The target is single-stranded DNA-binding protein, which coats and protects exposed DNA strands during replication and repair. The binding site lies mostly on its beta strands and the loops adjoining them.

Target sequence: MNKIAATGRVVADAELRFTAAGDPIASFRLASDVGFGDKKTTNWFACQIWGKRGEALAPHLTKGQQVTVFGQLTLREWTNKDGVKAISPDIRVDEIELQGGKQSTAPAKDGGSAPFHVTDEMIPF

The starting design is a helical minibinder of 75 residues: SNAEEVRRVERALRRLAKTMSGMELIRWLQRRYPILIEPPPGLEEMSDEETIRILLREFRGWLVAYRRYKRRKAQ

Modelled complex:
């Protein structure tokens, strides 16, 4: 048993997904910064909000939305066909708070990069 | 129809399993469909045939549920 609290930003618009049983899940990725200044690193969490609450929240979990999530962390291991192990840090969200507005995206004035950095290589899913 | 879509997915999974692990196959499905599949215990030890069977069972169930959801939303 664990409880993780993480604050960060939604990387791309949340998707509403369903299990074979028909249970709805809001699925999104959370970019959570750790550390200070030059030592800052970013952790990428795969977050899921199950049930009707997830279904209701998904339209509000858009790219850049700042959130705080509370939930249970699972480090899901898997192995590709080459035998290389990978780890996906998954959070099953128990509680979420949507904070403030989205981060400003003003790409013309800051050297062509968004305030936060997202690449396919930084997202384990 | 549901059966046609299941057949398309089955053919794709059989091709992809030659070069993809079970987790990669799950990710492939989840990129194409709004499905969530919990990886079964022991996925790494499963044969390609058993993996495909499990994923098709999940996909068939999901397809029925998702089409029911879409009908409800259209009302």
């Amino acid at each position: 048993m664990n409880k993780i609290a993480a604050t960060g930003r939604v990387v791309a618009d949340a998707e509403l997904r369903f299990t074979a049983a028909g249970d709805p899940i809001a699925s999104f990725r959370l970019a959570s910064d750790v550390g200070f200044g030059d030592k800052k690193t970013t952790n990428w969490f795969a977050c899921q909000i199950w049930g009707k609450r997830g279904e209701a929240l998904a339209p509000h979990l858009t790219k850049g939305q700042q959130v705080t999530v509370f939930g249970q962390l699972t480090l899901r291991e898997w192995t590709n066909k080459d035998g290389v192990k990978a780890i996906s840090p998954d959070i099953r969200v128990d509680e979420i708070e949507l904070q403030g507005g989205k981060q400003s995206t003003a790409p013309a004035k800051d050297g062509g990069s968004a305030p936060f950095h997202v690449t396919d290589e930084m997202i384990p899913f | 129809s549901n059966a046609e879509e299941v057949r398309r997915v089955e053919r794709a999974l059989r091709r992809l399993a030659k070069t993809m692990s079970g987790m990669e196959l799950i990710r492939w499905l989840q990129r194409r469909y709004p499905i969530l599949i919990e990886p079964p215990p022991g996925l790494e030890e499963m044969s390609d045939e058993e993996t495909i069977r499990i994923l098709l069972r999940e996909f068939r169930g999901w397809l029925v549920a998702y089409r029911r959801y879409k009908r409800r939303k259209a009302q």

On the target, the site takes in the stretch from E15 to G22, the strand residues I25, Q48 and W50, a second stretch from R76 to K81, and the helical residue E55. Every structure and outcome described here comes from computation, not from experiment. Each step makes one or two replacements in the incumbent, the best binder so far, and is judged against it.

The first step combines P34E and L36I, in the loop after the binder's second helix, and is predicted to be very harmful. In the incumbent, both residues form main-chain hydrogen bonds with target F18, and L36 also rests against target T19, I25, Q48 and W50. The variant cannot be placed on the target reliably. Losing proline's rigidity or branching the side chain close to the backbone could each distort the loop, but the pair does not tell us which matters.

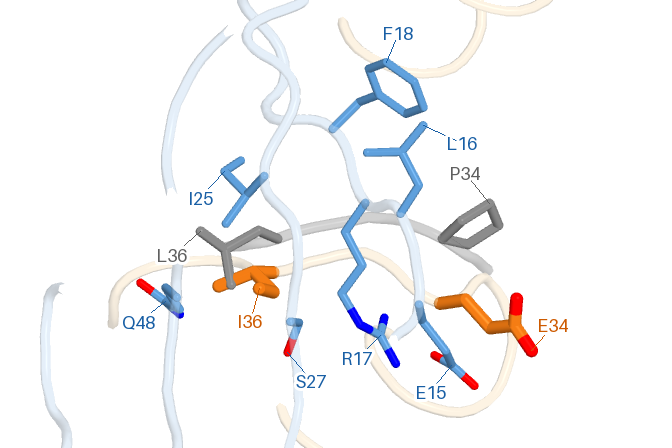
P34E and L36I laid onto the incumbent's pose near target R17, F18, I25 and Q48, with old side chains gray, new ones orange and target residues blue. In every panel, a dashed line is a polar contact in that particular model; the text counts only contacts that most of the models share.

Next come I35Q and W62V, which together are expected to reduce affinity sharply. The backbone of binder I35 hydrogen-bonds to target R17, while W62, on the third helix, lies against target F18. No trustworthy complex emerges once both large nonpolar side chains are gone, and either loss could be responsible.

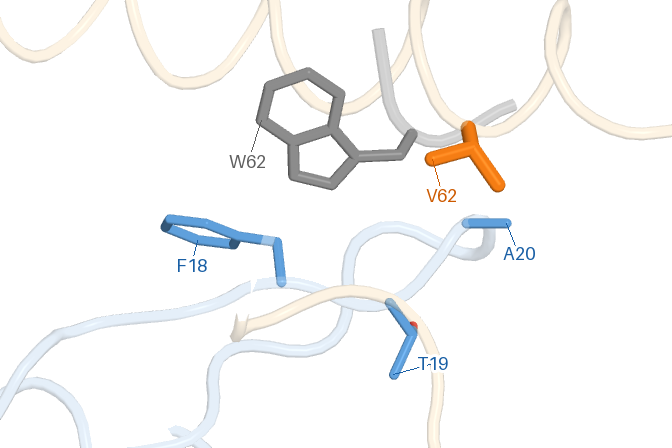
W62V laid onto the incumbent's pose, beside target F18, T19 and A20.

T19I with M20V is expected to hurt badly. Binder T19, on the first helix, only grazes target K81, but the backbone of M20 in the following loop hydrogen-bonds to that lysine. The variant has no dependable binding mode. The replacements may reshape the turn that presents this backbone, though their effects cannot be separated.

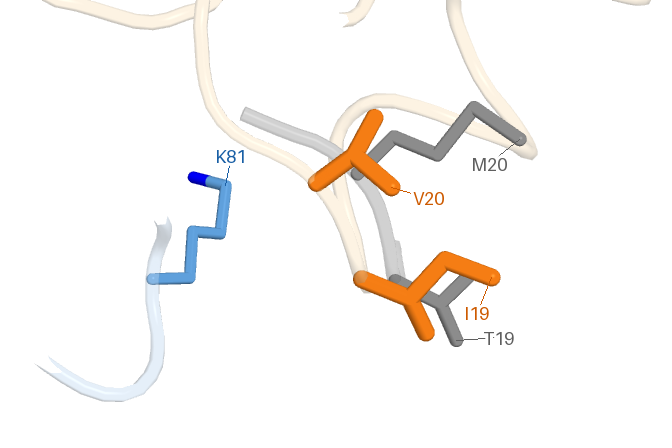
T19I and M20V, shown with target K81.

I35E, made alone, is predicted to be severely harmful. The hydrogen bond from binder I35 to target R17 uses the main chain, which glutamate also has, yet the model no longer settles on a complex. A negative charge near an arginine might look attractive, but the isoleucine side chain probably has another job, holding the loop in shape.

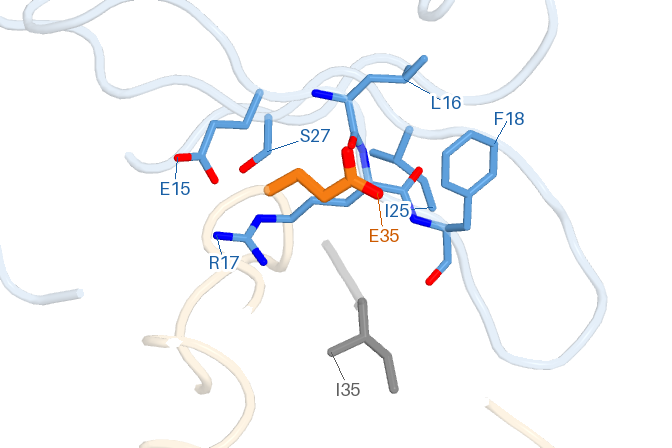
I35E laid onto the incumbent's pose, near target E15, L16, R17 and F18.

A65N, on the third helix, is expected to enhance affinity greatly. The binder's alanine only skims target T19, A20 and G22. Asparagine reaches further, hydrogen-bonding to the backbone of target A20 and A21 and fitting against G22, while binder Y69 loses its contact with target L16. A turn made of alanine and glycine leaves its main chain accessible, so a polar side chain is a plausible match. This variant becomes the incumbent.

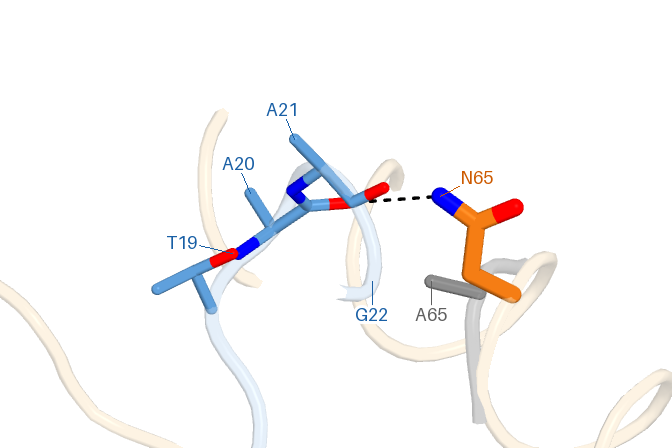
A65N beside target T19, A20, A21 and G22.

For E58D, on the same helix, the prediction is harmful. Binder E58 hardly meets target A20, whereas the aspartate sits against it, so here a closer contact comes with a poorer result. Aspartate is less comfortable in a helix than glutamate, and its charge may be awkward beside a methyl group. The incumbent keeps E58.

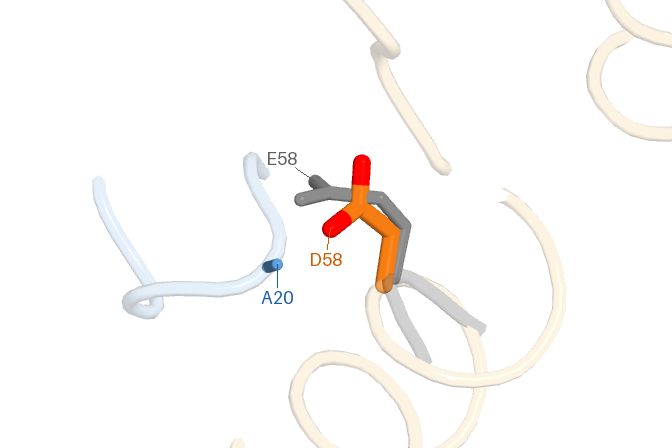
E58D next to target A20.

Pairing E24D with Y66D is expected to hurt a great deal. Binder E24, on the second helix, leans on target W78 and N80, and Y66 leans on target F18. With both changed, no reliable pose is found. One replacement shortens a contacting side chain and the other swaps an aromatic ring for a charge, so there are two possible causes.

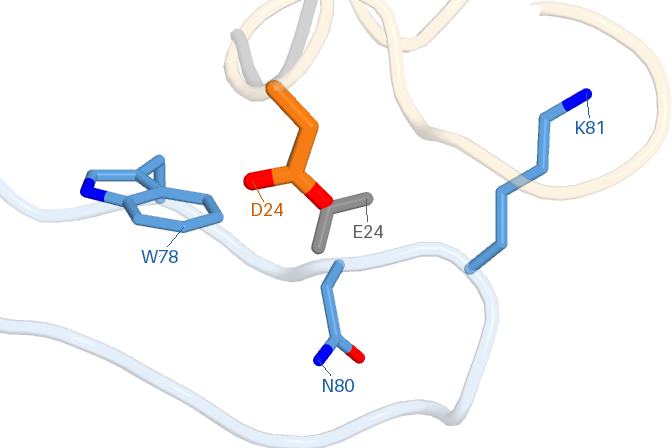
E24D laid onto the incumbent's pose, with target W78, N80 and K81.

The single replacement W62L is predicted to be highly harmful. Leucine keeps the position nonpolar, but where tryptophan lay against target F18, there is now no convincing complex at all. Read alongside the earlier variant containing valine, this suggests that binder position 62 needs the breadth of the indole ring as well as its hydrophobicity.

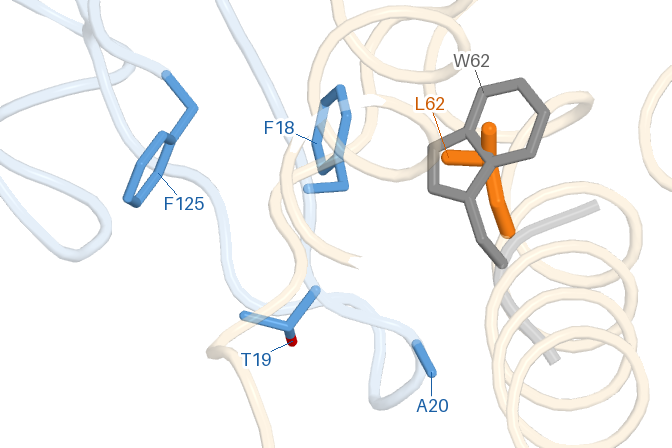
W62L with target F18, T19, A20 and F125.

R32E, at the end of the second helix, is expected to reduce affinity. Neither residue keeps a lasting contact with the target, so the interface offers no direct explanation. Reversing the charge may disturb the binder's own fold or its longer-range electrostatics.

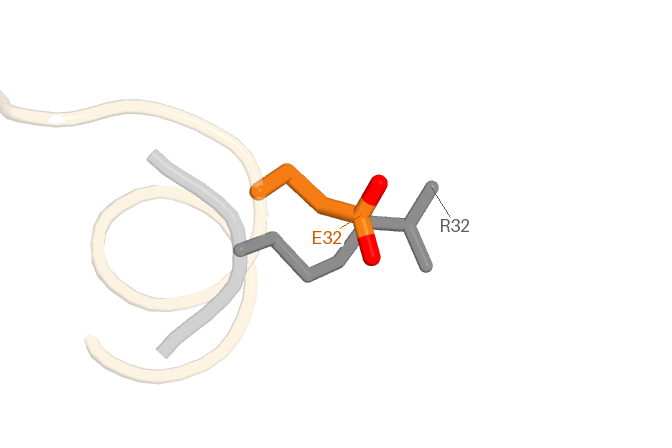
R32E, with no target residue close enough to be drawn.

Y69V is also expected to hurt. The tyrosine on the binder's third helix rests on target F18, and valine makes no sustained contact in its place. Binder N65 also loses its hydrogen bond to target A21 and its fit against G22. New contacts appear elsewhere, from binder M23 and P39 to target R76 and from binder E44 to target W78, but they apparently do not compensate.

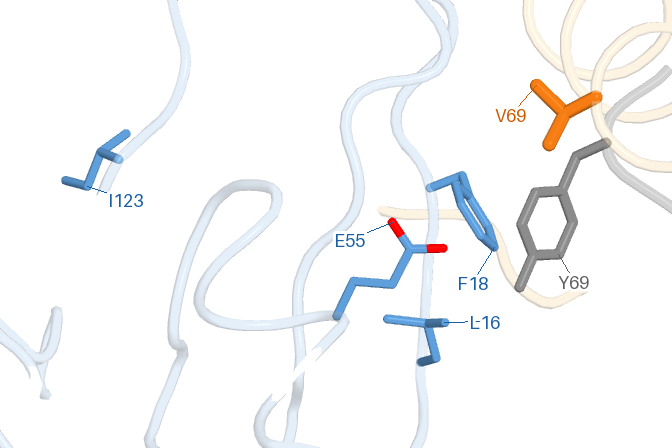
Y69V near target L16, F18, E55 and I123.

A17Y and K18F, both on the first helix, are predicted to be harmful as a pair. In the incumbent, the backbone of A17 hydrogen-bonds to target K81, and binder K18 brushes the same residue. Neither aromatic replacement stays in touch with the target. Their bulk may shift the end of the helix away from K81.

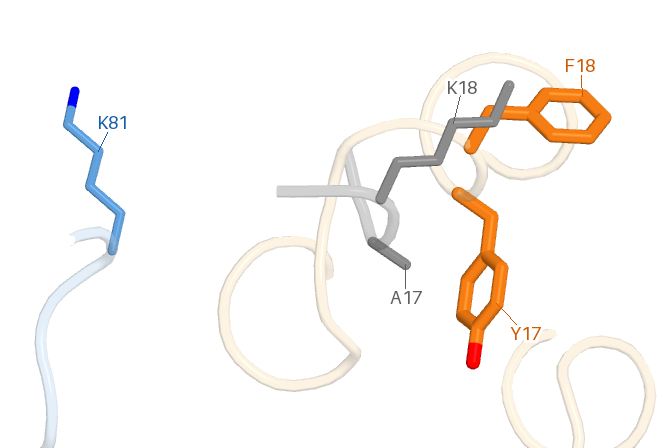
A17Y and K18F, shown with target K81.

With K70F, affinity is expected to fall steeply. This position on the binder's third helix has no persistent target contact before or after. Binder N65 does lose its hydrogen bond to target A21, hinting at a shift in the helix, but that hardly explains so large an effect.

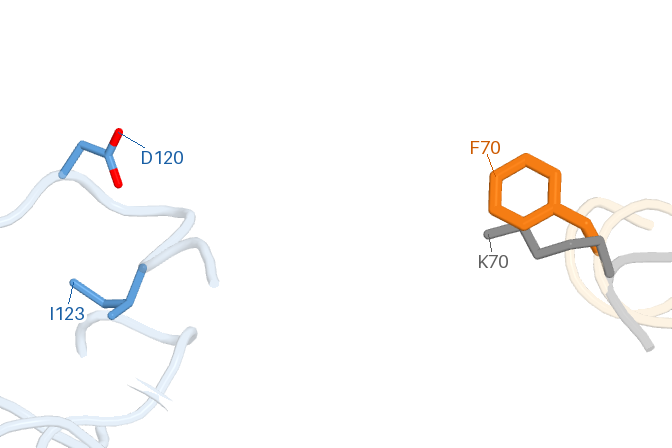
K70F with target D120 and I123.

The step combining M23F and I35F is predicted to be very harmful. Binder M23 normally sits against target W78, and I35 supplies its backbone hydrogen bond to target R17. The variant yields no credible pose. Either phenylalanine could be at fault, although every variant that gives up I35, whether for a polar, charged or aromatic residue, has lost its pose.

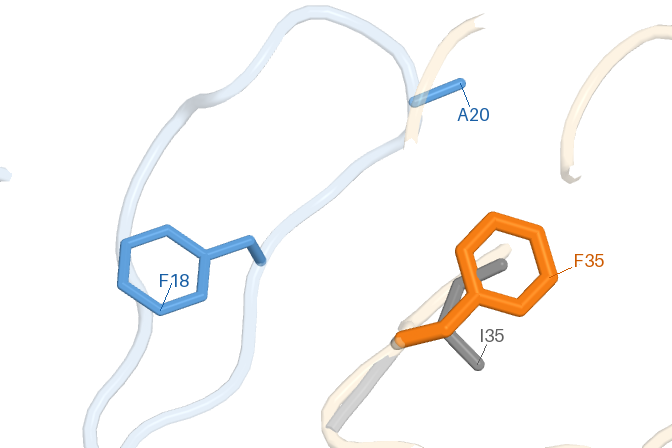
I35F laid onto the incumbent's pose, near target F18 and A20.

Y66V is expected to reduce affinity. Valine still touches target F18, as the tyrosine did, but presumably covers less of it. Binder N65 stays against target A21 while losing its hydrogen bond there. Binder E38 gains a salt bridge to target R76, and P39 moves against that arginine, yet the incumbent remains ahead.

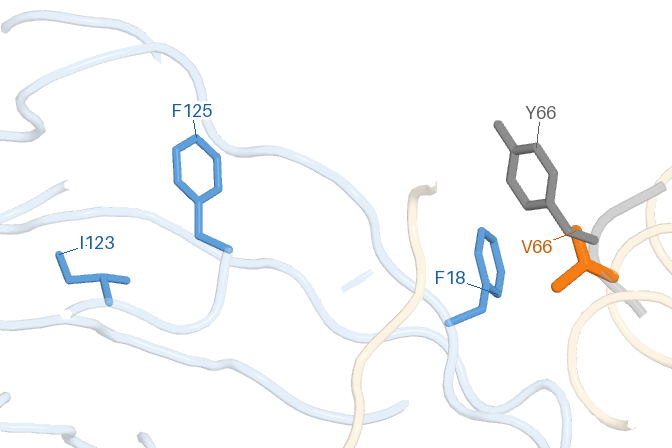
Y66V with target F18, I123 and F125.

Together, R27M and E44D are expected to help. Binder R27, on the second helix, reached target P124 and F125 in the starting design, but in the incumbent it makes only a glancing contact with target W78. Methionine settles against that ring, a natural partner for a flexible nonpolar chain. In the loop before the third helix, D44 keeps the hydrogen bond that E44 made to the backbone of target T79, and binder M23 gains a contact with target R76. Neither replacement is tested alone, so the credit is shared, and both enter the incumbent.

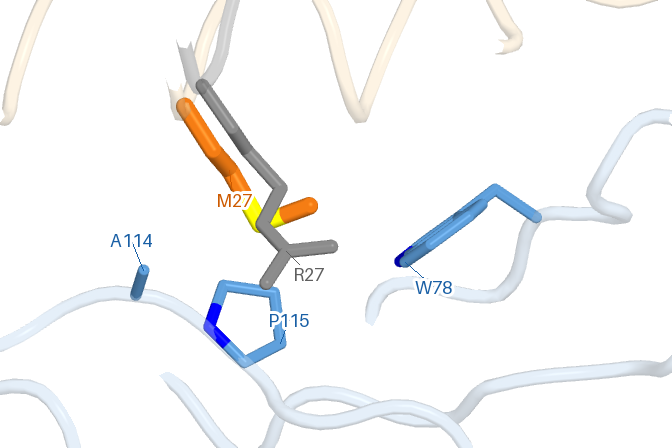
R27M with target W78, A114 and P115.

L36Y is predicted to be helpful. Like leucine, the binder's tyrosine pairs its backbone with that of target F18 and lies against target I25, Q48 and W50. The larger ring may cover this partly aromatic surface more fully. Nearby, binder E38 leaves target W50 and forms a salt bridge with target R76, while binder M23 loses touch with R76. The replacement is carried forward.

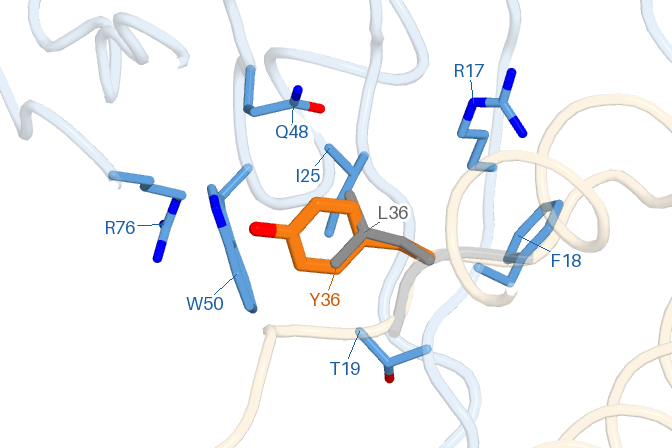
L36Y among target R17, F18, I25, Q48, W50 and R76.

D44Q with G61L is predicted to be harmless, though it offers no gain. Glutamine preserves the hydrogen bond to the backbone of target T79 and the contact with target W78, but no longer nestles against T79. On the third helix, leucine reaches target A20, which glycine scarcely met. Binder W62 adds a contact with A20 and a hydrogen bond to the backbone of target F18. The effects may be small or may cancel, and the incumbent stands.

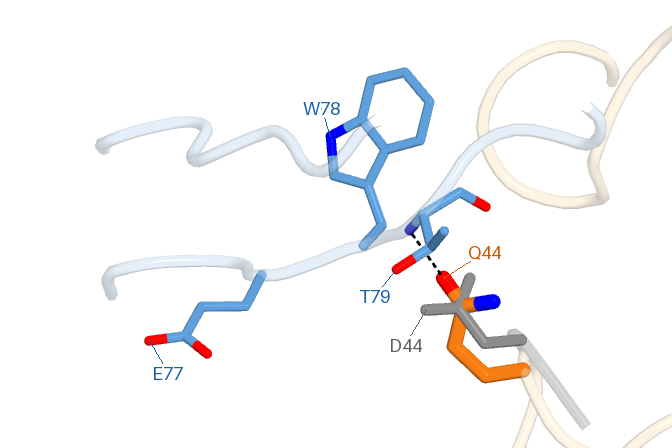
D44Q beside target E77, W78 and T79.

E58L and N65H are expected to leave affinity about unchanged. Leucine rests on target A20, which binder E58 only grazed. Binder N65, at this point bonded to the backbone of A20, gives way to a histidine that bonds to the backbone of target A21 and lies against A21 and G22. Either polar side chain seems able to engage this turn, at least with L58 accompanying the histidine. Neither replacement is kept.

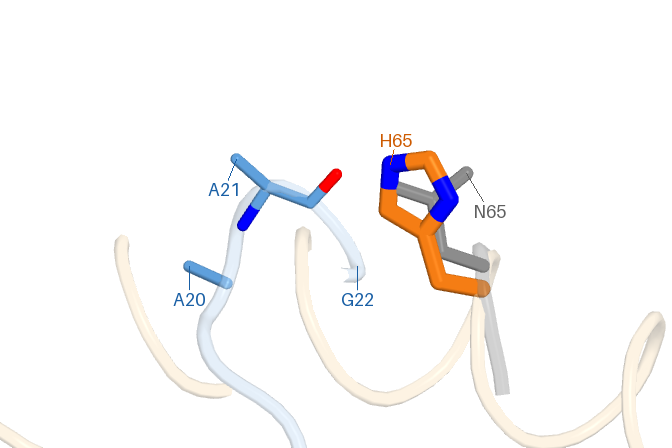
N65H beside target A20, A21 and G22.

The best design overall carries R27M, L36Y, E44D and A65N. It is predicted to bind far better than the starting design, and its interface is modelled with confidence.

Final sequence: SNAEEVRRVERALRRLAKTMSGMELIMWLQRRYPIYIEPPPGLDEMSDEETIRILLREFRGWLVNYRRYKRRKAQ

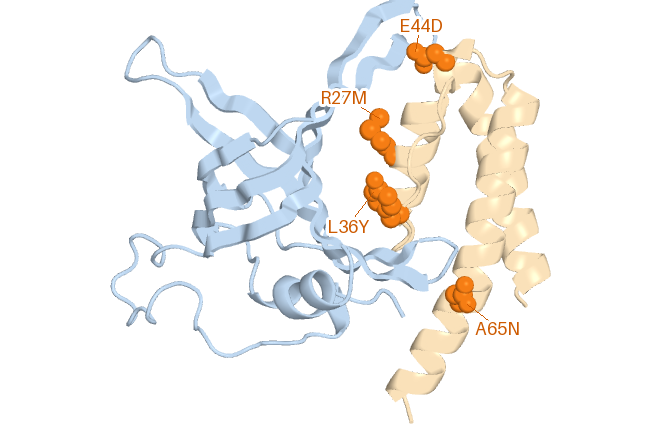
The whole final complex, with the target pale blue, the binder pale orange and the side chains that differ from the start as orange spheres.

The predictions favor a binder that grips target R17 and F18 through the backbone of residues 30 and 33 to 36, and surrounds the F18 ring with the large aromatics W62, Y66 and Y69. In the binder's loop, they favor keeping I35, probably P34 too, and placing tyrosine at 36 over target I25, Q48 and W50. Position 65 does best with a hydrogen-bonding side chain for the target's A20 to G22 turn: asparagine, or possibly histidine.

On the other side of the site, the favored design covers target W78 with M23, E24 and M27, and reaches the backbone of target T79 with a polar residue at 44. Its acidic E38 and D48 pair with target R76 and K81, and the backbone of A17 also holds K81. The predictions disfavor shrinking the aromatics around target F18, putting aspartate at binder position 58, or crowding positions 17 and 18 with a pair of rings. They also caution against treating residues outside the interface as free to change, since both R32E and K70F are expected to cost affinity.